# Side-chain replacements in a nanobody modelled against a bacterial Lcl C-terminal domain-containing protein

Target sequence: MKEANRQLNEQIEGEWRLPSRKELESLVCSHCEGVKINQKLFPDTPAQPFWTSQKNWWSPKFIWSVNFFTGHSYGRFVPEKKLFVRFLRDR

Starting nanobody (VHH) sequence: QVQLVESGGGSVQAGGSLRLSCAASGSISSYNIKAWFRQAPGKGREGVAVIYRGPNYFDAVKGRFTISQDNAKNTLYLQMNSLKPEDTAMYYCAAGNSDVDHWLDIGPDEIDYWGQGTQVTVSS

Computed backbone of the complex, before any changes:
């Protein structure tokens, strides 16, 4: 996770970062067919879990993710698991 | 609306004990999540202990801290034993009503009310 943020910031102008749990959850479209995201705004989003920057409050070895197949968040994956990432840019 | 007020914080030497209290203005038994959180200077807020389908603890405090509640007094407690300098933080009482699959899933969205906090300082 930290390496991905560093590599992105070196390649693209602006402060790119992993979204918080809340930010990534805000992209969920529970009523969308197929992928649980507005595909007009976010085309080609895989229906897969995506990393957030949020450590689990009770067991910080775990990191939260949002699964766009289900539209649900999950807080018990270890950071060594290979999930997708979507970066946000601060203004 | 429920107000949560913490008390019992203070300064103590390493190895010492403190008992935190959280008085609720309403019925504490009406919430299925009752918790203590803490935040040290320059660090993020972390969970300490929660009552959700039984007591559960942050790994670093397990065996040293005990969470409990007294429904007659509408009070949540945190008994802190064998205190270490690493336990120095502002301690917050929290309560909520939410259904989650596991107590580890309790996050900001599951907490409805926060106390103002009580400072705990553990010197070496």
């Amino acid at each position: 996770m930290k390496e991905a943020n560093r590599q992105l910031n070196e390649q693209i102008e602006g402060e790119w970062r992993l979204p918080s749990r809340k930010e990534l959850e805000s992209l969920v479209c529970s009523h969308c067919e197929g992928v649980k995201i507005n595909q007009k705004l976010f085309p080609d989003t895989p229906a897969q879990p995506f990393w957030t920057s949020q450590k689990n409050w009770w067991s910080p070895k775990f990191i939260w993710s949002v699964n766009f197949f289900t539209g649900h968040s999950y807080g018990r994956f270890v950071p060594e698991k290979k999930l997708f990432v979507r970066f946000l840019r601060d203004r | 609306q429920v107000q949560l007020v913490e008390s019992g914080g203070g300064s103590v030497q390493a190895g010492g004990s403190l008992r935190l209290s959280c008085a609720a203005s309403g019925s504490i038994s009406s919430y299925n999540i009752k918790a203590w959180f803490r935040q040290a200077p320059g660090k993020g807020r972390e969970g300490v202990a929660v009552i959700y389908r039984g007591p559960n603890y942050f790994d670093a405090v397990k065996g040293r801290f005990t969470i409990s509640q007294d429904n007659a007094k509408n009070t949540l407690y945190l008994q802190m034993n064998s205190l270490k300098p690493e336990d120095t933080a502002m301690y917050y009482c929290a309560a909520g009503n939410s259904d989650v699959d596991h107590w580890l899933d309790i996050g900001p969205d599951e907490i409805d009310y926060w106390g103002q906090g009580t400072q705990v300082t553990v010197s070496s």

The site on the target, an Lcl C-terminal domain-containing protein or one domain of it, comprised Arg21, Lys22 and Glu25 in helices and Asn56, Trp57, Trp58, Trp64 and Arg76 in loops. Every structure and binding outcome below was computed, not measured. Numbering is sequential along each chain and follows no antibody scheme.

Each mutant was compared with the parent sequence, meaning the best design up to that point. The starting nanobody had no reliably predicted binding position.

## The middle of CDR3

The predicted affinity conferred by H102N and P108Y exceeded that of the parent sequence. The nanobody now docked, with Asn102 against target Arg76. Tyr108 lay on target Lys22 and Trp57 and hydrogen-bonded to the lysine, as suits an aromatic ring with a polar tip. Both replacements were carried forward, though their contributions could not be separated.

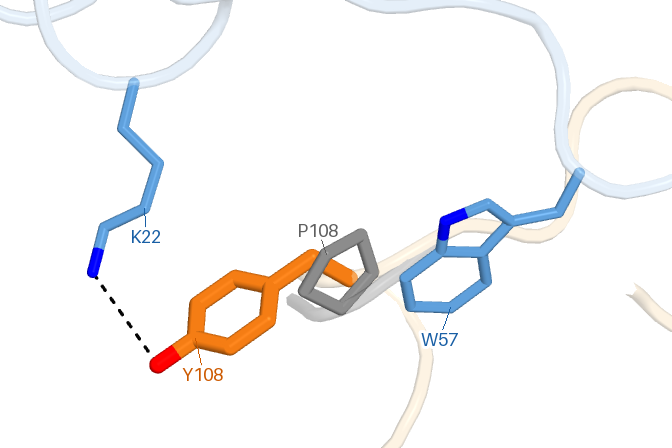
P108Y with target Lys22 and Trp57; in all close-ups the old side chain is gray, the new one orange and the target blue. These views use one predicted model apiece and draw its polar contacts as dashes; only those that persist from model to model count as bonds in the text.

L104I brought a predicted gain in complex formation and was retained. Like leucine, isoleucine made a backbone hydrogen bond to target Asn56 and rested on Trp58 and Arg76, but it also reached Phe62. Its branching may have fitted this aromatic surface better, although the binder's Asn102 lost contact with Arg76.

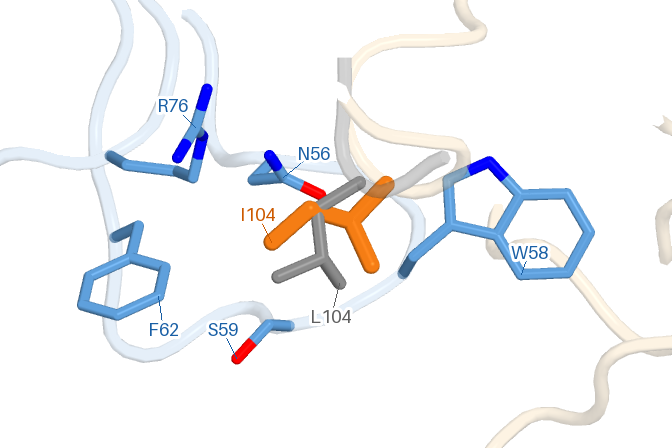
L104I with target Asn56, Trp58, Ser59, Phe62 and Arg76.

G107V with Y108I was predicted to make binding much weaker. In the parent, Gly107 grazed target Trp57 and Tyr108 covered Lys22 and Trp57; the mutant could not be placed reliably. Added bulk at 107, loss of the ring at 108, or both could have been responsible.

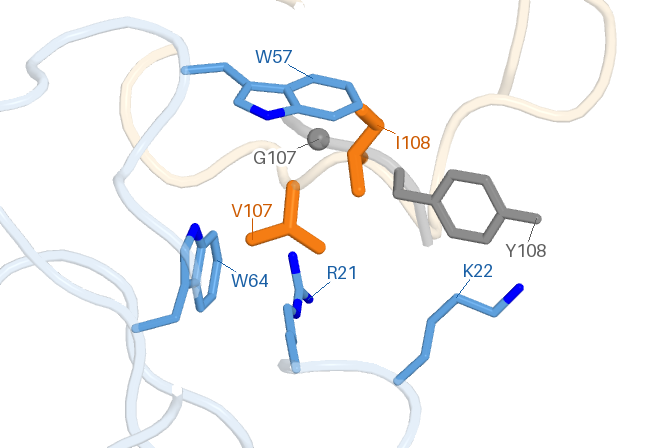
Y108I and G107V overlaid on the parent's pose, with target Arg21, Lys22, Trp57 and Trp64.

The computed affinity with D105P and G107F fell far below the parent's. Asp105 had lain against target Trp64 and formed a salt bridge with Arg76. Proline removed that charge and restricted the backbone, while phenylalanine put a large ring in place of glycine. No dependable complex emerged, and neither replacement could be singled out.

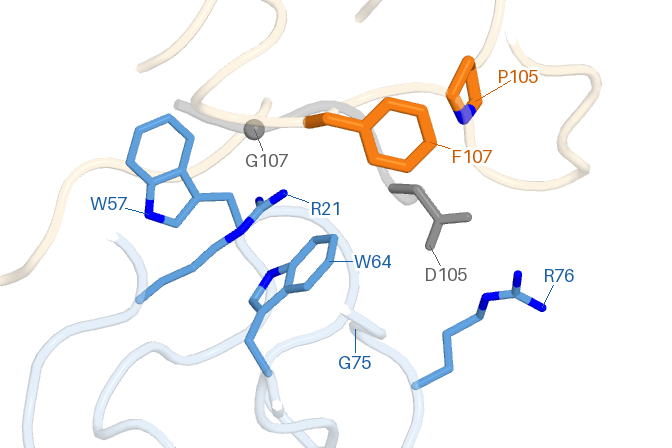
D105P and G107F overlaid on the parent's pose, with target Arg21, Trp57, Trp64, Gly75 and Arg76.

For I104E, the modelled consequence was a loss of binding. Glutamate stayed on target Trp58 and formed a salt bridge with Arg76, and the binder's Asp109 gained contact with Lys22. However, the backbone bond to Asn56 and the packing against Phe62 and Arg76 disappeared. An ion pair apparently did not compensate for the hydrophobic fit.

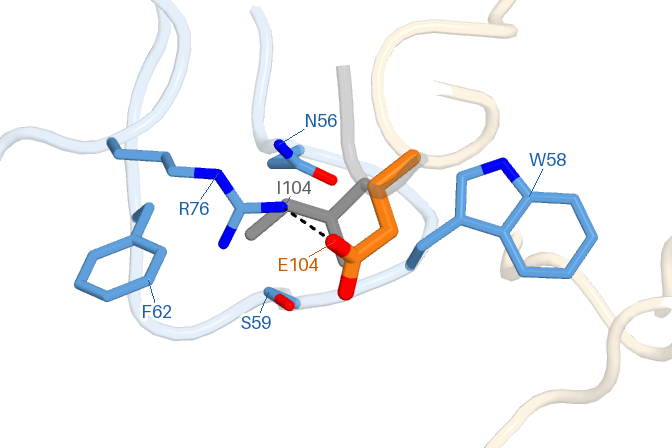
I104E with target Asn56, Trp58, Ser59, Phe62 and Arg76.

G107I was predicted to weaken binding greatly. Glycine had only brushed target Trp57, yet this single replacement left the binding position unresolved. The loop in this parent may have needed the small size or backbone freedom of glycine.

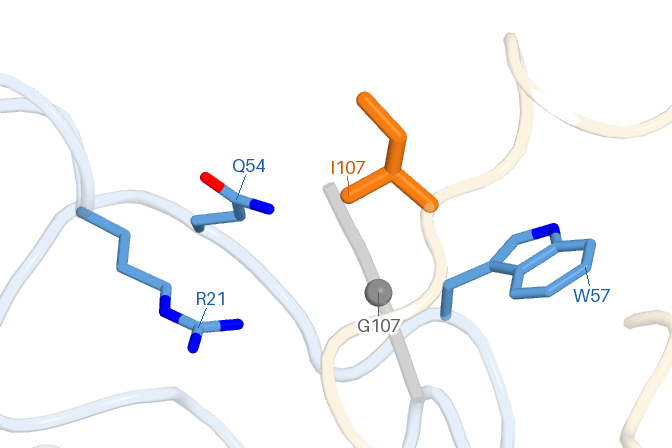
G107I with target Arg21, Gln54 and Trp57.

## The acidic residues of CDR3

The predicted affinity conferred by D101V, D105R and D109R trailed the parent's by a wide margin. Asp101 had made no lasting contact, whereas Asp105 and Asp109 had paired with target Arg76 and Arg21, respectively. The mutant did not dock convincingly, plausibly because both ion pairs gave way to arginine facing arginine.

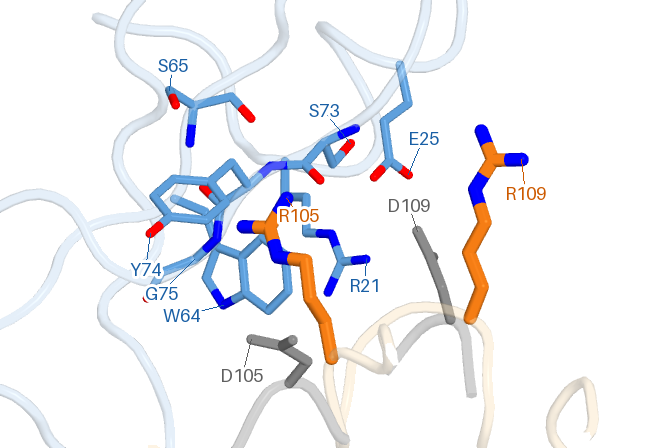
D105R and D109R overlaid on the parent's pose, with target Arg21, Glu25, Trp64, Ser65, Ser73, Tyr74 and Gly75.

D101E, D105K and D109Q together produced a large predicted loss in complex formation, again without a settled pose. The charge was preserved at the noncontacting position 101 and neutralized opposite target Arg21, but reversed opposite Arg76. Repulsion at 105 was thus a possible cause common to both triple mutants, although it was not tested alone.

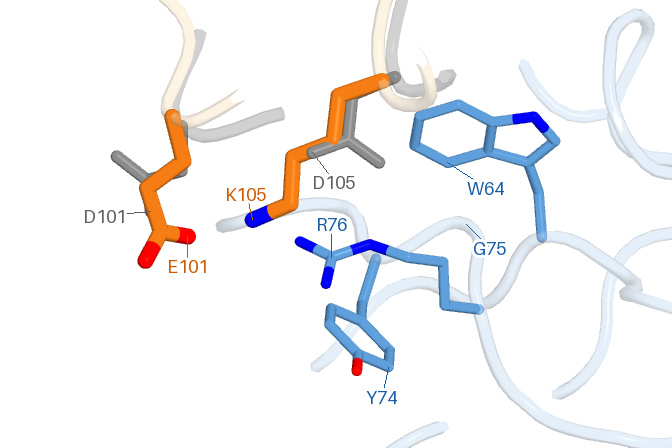
D105K and D101E overlaid on the parent's pose, with target Trp64, Tyr74, Gly75 and Arg76.

According to the prediction, D109S would make binding stronger, and it entered the parent sequence. Aspartate had packed and paired with target Arg21 but also sat near the like-charged Glu25. Serine gave up the salt bridge and hydrogen-bonded to Glu25, so relief of repulsion probably helped. Elsewhere, the binder's Arg45 gained a backbone hydrogen bond to target Trp57, and its Phe58 lost contact with target Pro60.

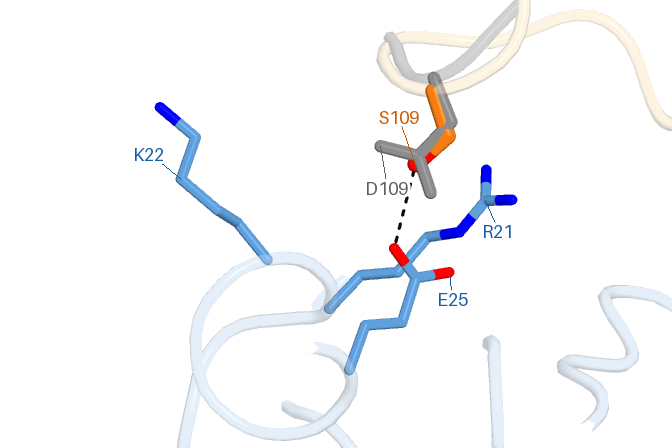
D109S with target Arg21, Lys22 and Glu25.

## CDR2 and the flanks of CDR3

The modelled affinity with V50F and S109H was far lower than the parent's. Val50 in CDR2 had rested on target Trp58, and Ser109 had bonded to Glu25. With rings at both positions, no reliable complex was obtained, perhaps because of crowding at either one.

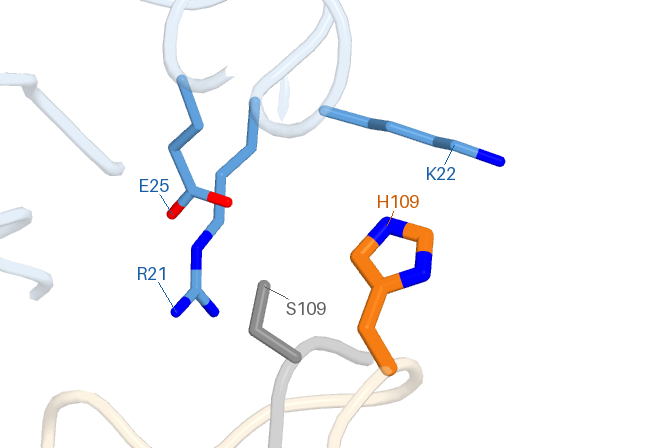
S109H with target Arg21, Lys22 and Glu25.

F58V made essentially no difference to predicted complex formation and was not retained. Valine, like phenylalanine, contacted target Trp58. The binder's Ile106 gained packing on that tryptophan, while Tyr108 reached Arg21 and exchanged its hydrogen bond to Lys22 for one to Glu25. The binder's Arg45 lost its contacts with Trp57, so gains and losses may have cancelled.

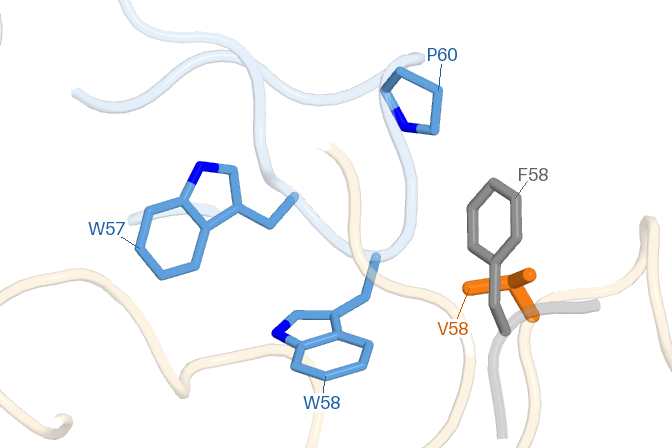
F58V with target Trp57, Trp58 and Pro60.

P55T was predicted to leave binding about the same and was set aside. Neither proline nor threonine at this CDR2 position engaged the target consistently.

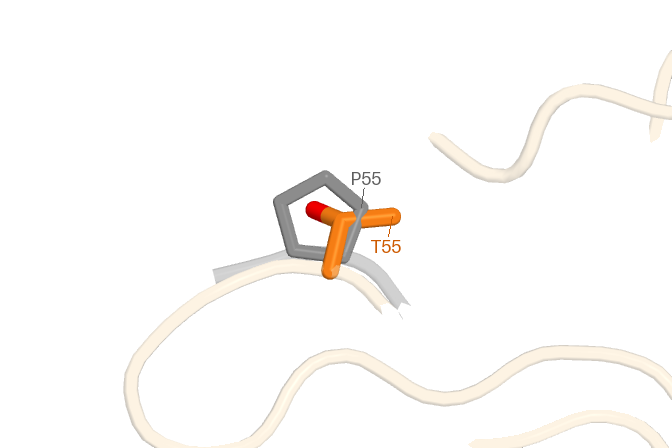
P55T, with no target residue near enough to be drawn.

The predicted affinity conferred by F58V, D99N and E110D surpassed the parent's, and all three were carried forward. Val58 stayed on target Trp58, position 99 made no lasting contact before or after, and shortening Glu110 removed a salt bridge with target Arg21. As with F58V alone, Ile106 gained Trp58, Tyr108 gained Arg21 and a hydrogen bond to Glu25, and the binder's Arg45 left Trp57. Ile104 also lost target Phe62. Since F58V alone had been neutral, the gain presumably required at least one of the other replacements, but the contacts did not explain it.

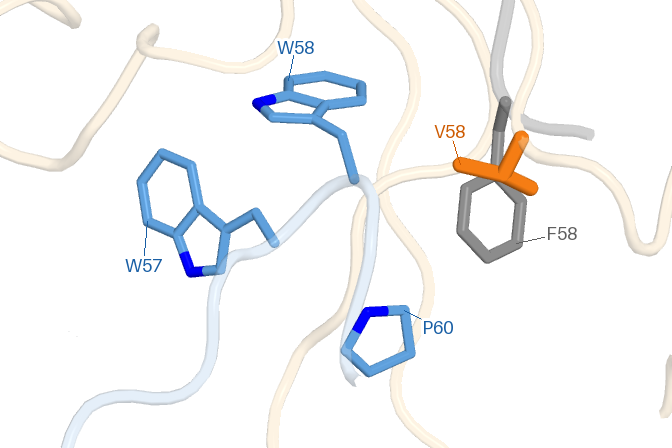
F58V with target Trp57, Trp58 and Pro60.

## Around the target's Trp57 and Trp58

V50I, G107I and Y108E together gave a predicted loss of binding. Ile50 remained on target Trp58, and Ile107 packed on Arg21 and Trp64, which glycine had at most grazed. A side chain at 107 could therefore be accommodated in this setting. Glu108 kept the Trp57 contact, paired with Arg21 and hydrogen-bonded to Gln54, but lacked the tyrosine's contacts with Lys22 and Glu25. Ile104 shifted toward target Ser59 and Phe62, and both it and Ile106 left Trp58. Poorer coverage of that tryptophan may have outweighed the new interactions.

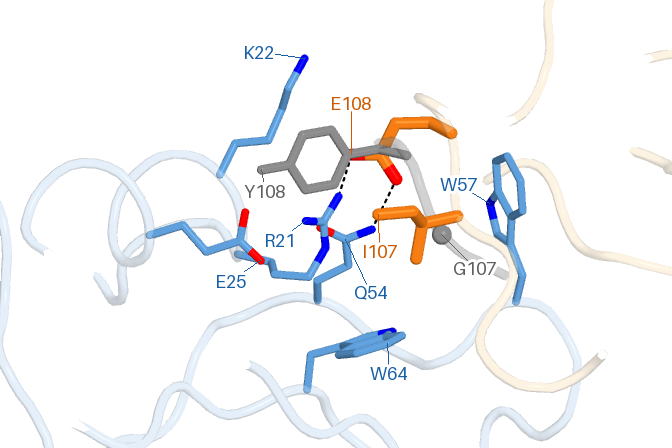
Y108E and G107I with target Arg21, Lys22, Glu25, Gln54, Trp57 and Trp64.

In the model, Y108F made binding weaker. Phenylalanine still lay against target Arg21, Lys22 and Trp57 but lost both the packing and the hydrogen bond with Glu25. Because only the hydroxyl was removed, that group appeared to contribute beyond the ring itself.

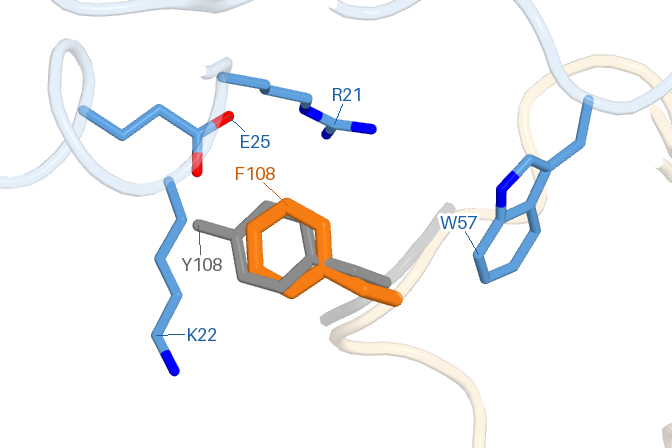
Y108F with target Arg21, Lys22, Glu25 and Trp57.

The computed affinity with P55T, now in the updated parent sequence, roughly equalled the parent's. The position again had no persistent target contact, and proline was kept.

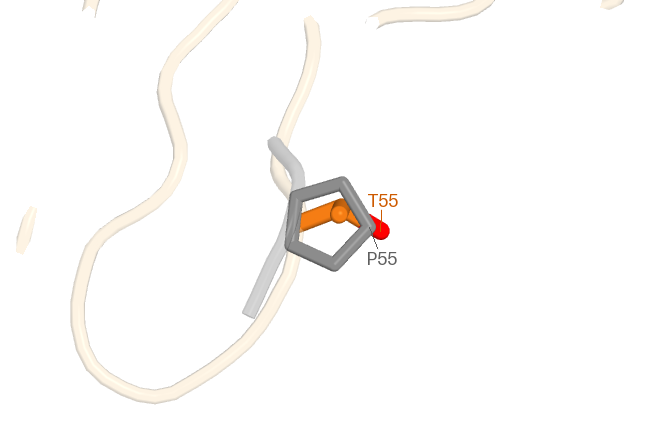
P55T, with no target residue within drawing range.

For V50I with I104D, the predicted consequence was a large loss in complex formation. Both positions still touched target Trp58. Asp104 kept the backbone bond to Asn56 but traded packing on Arg76 for a salt bridge. As with glutamate, a charge probably suited this aromatic environment poorly, although a contribution from V50I could not be excluded.

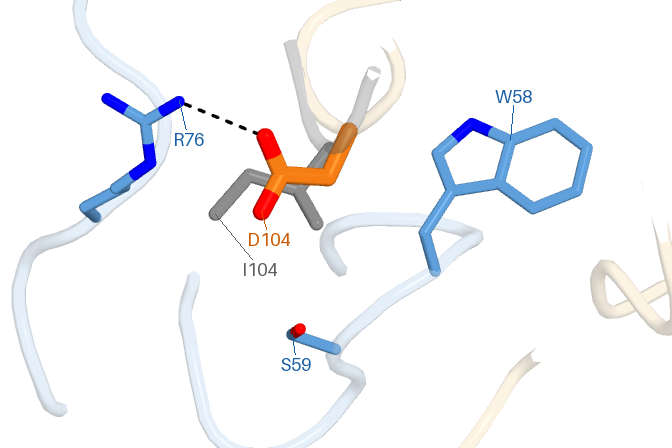
I104D with target Trp58, Ser59 and Arg76.

## The interface as a whole

The best design carried F58V, D99N, H102N, L104I, P108Y, D109S and E110D. Its predicted binding was far better than that of the starting nanobody, and its interface was modelled with moderate confidence.

Final nanobody sequence: QVQLVESGGGSVQAGGSLRLSCAASGSISSYNIKAWFRQAPGKGREGVAVIYRGPNYVDAVKGRFTISQDNAKNTLYLQMNSLKPEDTAMYYCAAGNSNVDNWIDIGYSDIDYWGQGTQVTVSS

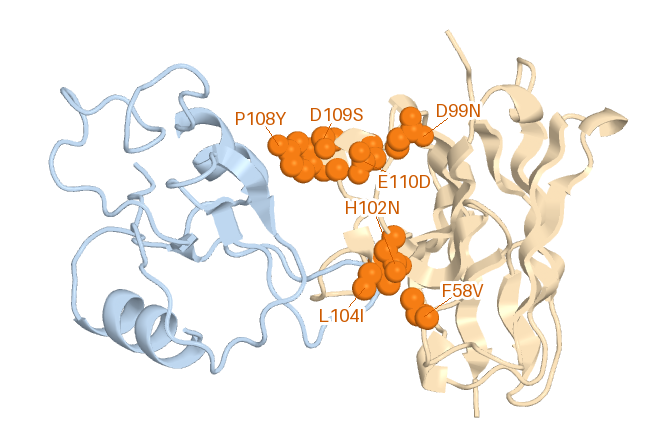
The final complex, with the target pale blue, the binder pale orange and the side chains that differ from the start as orange spheres.

The predictions favored hydrophobic enclosure of the target's two adjacent tryptophans. Target Trp57 was contacted by the binder's Phe37, Tyr108, Ile111 and Trp114 and made a backbone hydrogen bond with Gly47. Target Trp58 was surrounded by the binder's Phe37, Val50, Val58, Trp103, Ile104 and Ile106, the last also bonding to it through the backbone.

Around this core, the models preferred isoleucine at binder position 104, tyrosine at 108 to span the Arg21–Glu25 helix and Trp57, and a small neutral serine at 109. Aspartate at 105, opposite target Arg76, and glycine at 107 appeared best left in place. Position 58 accepted phenylalanine or valine, and position 55 proline or threonine.

Predicted binding suffered with an acid at 104, loss of the hydroxyl at 108 or isoleucine at 107. It also fell in combinations that put proline or a positive charge at 105, or rings at 50 and 109. New salt bridges to the target's arginines were not favored when they came at the expense of hydrophobic packing.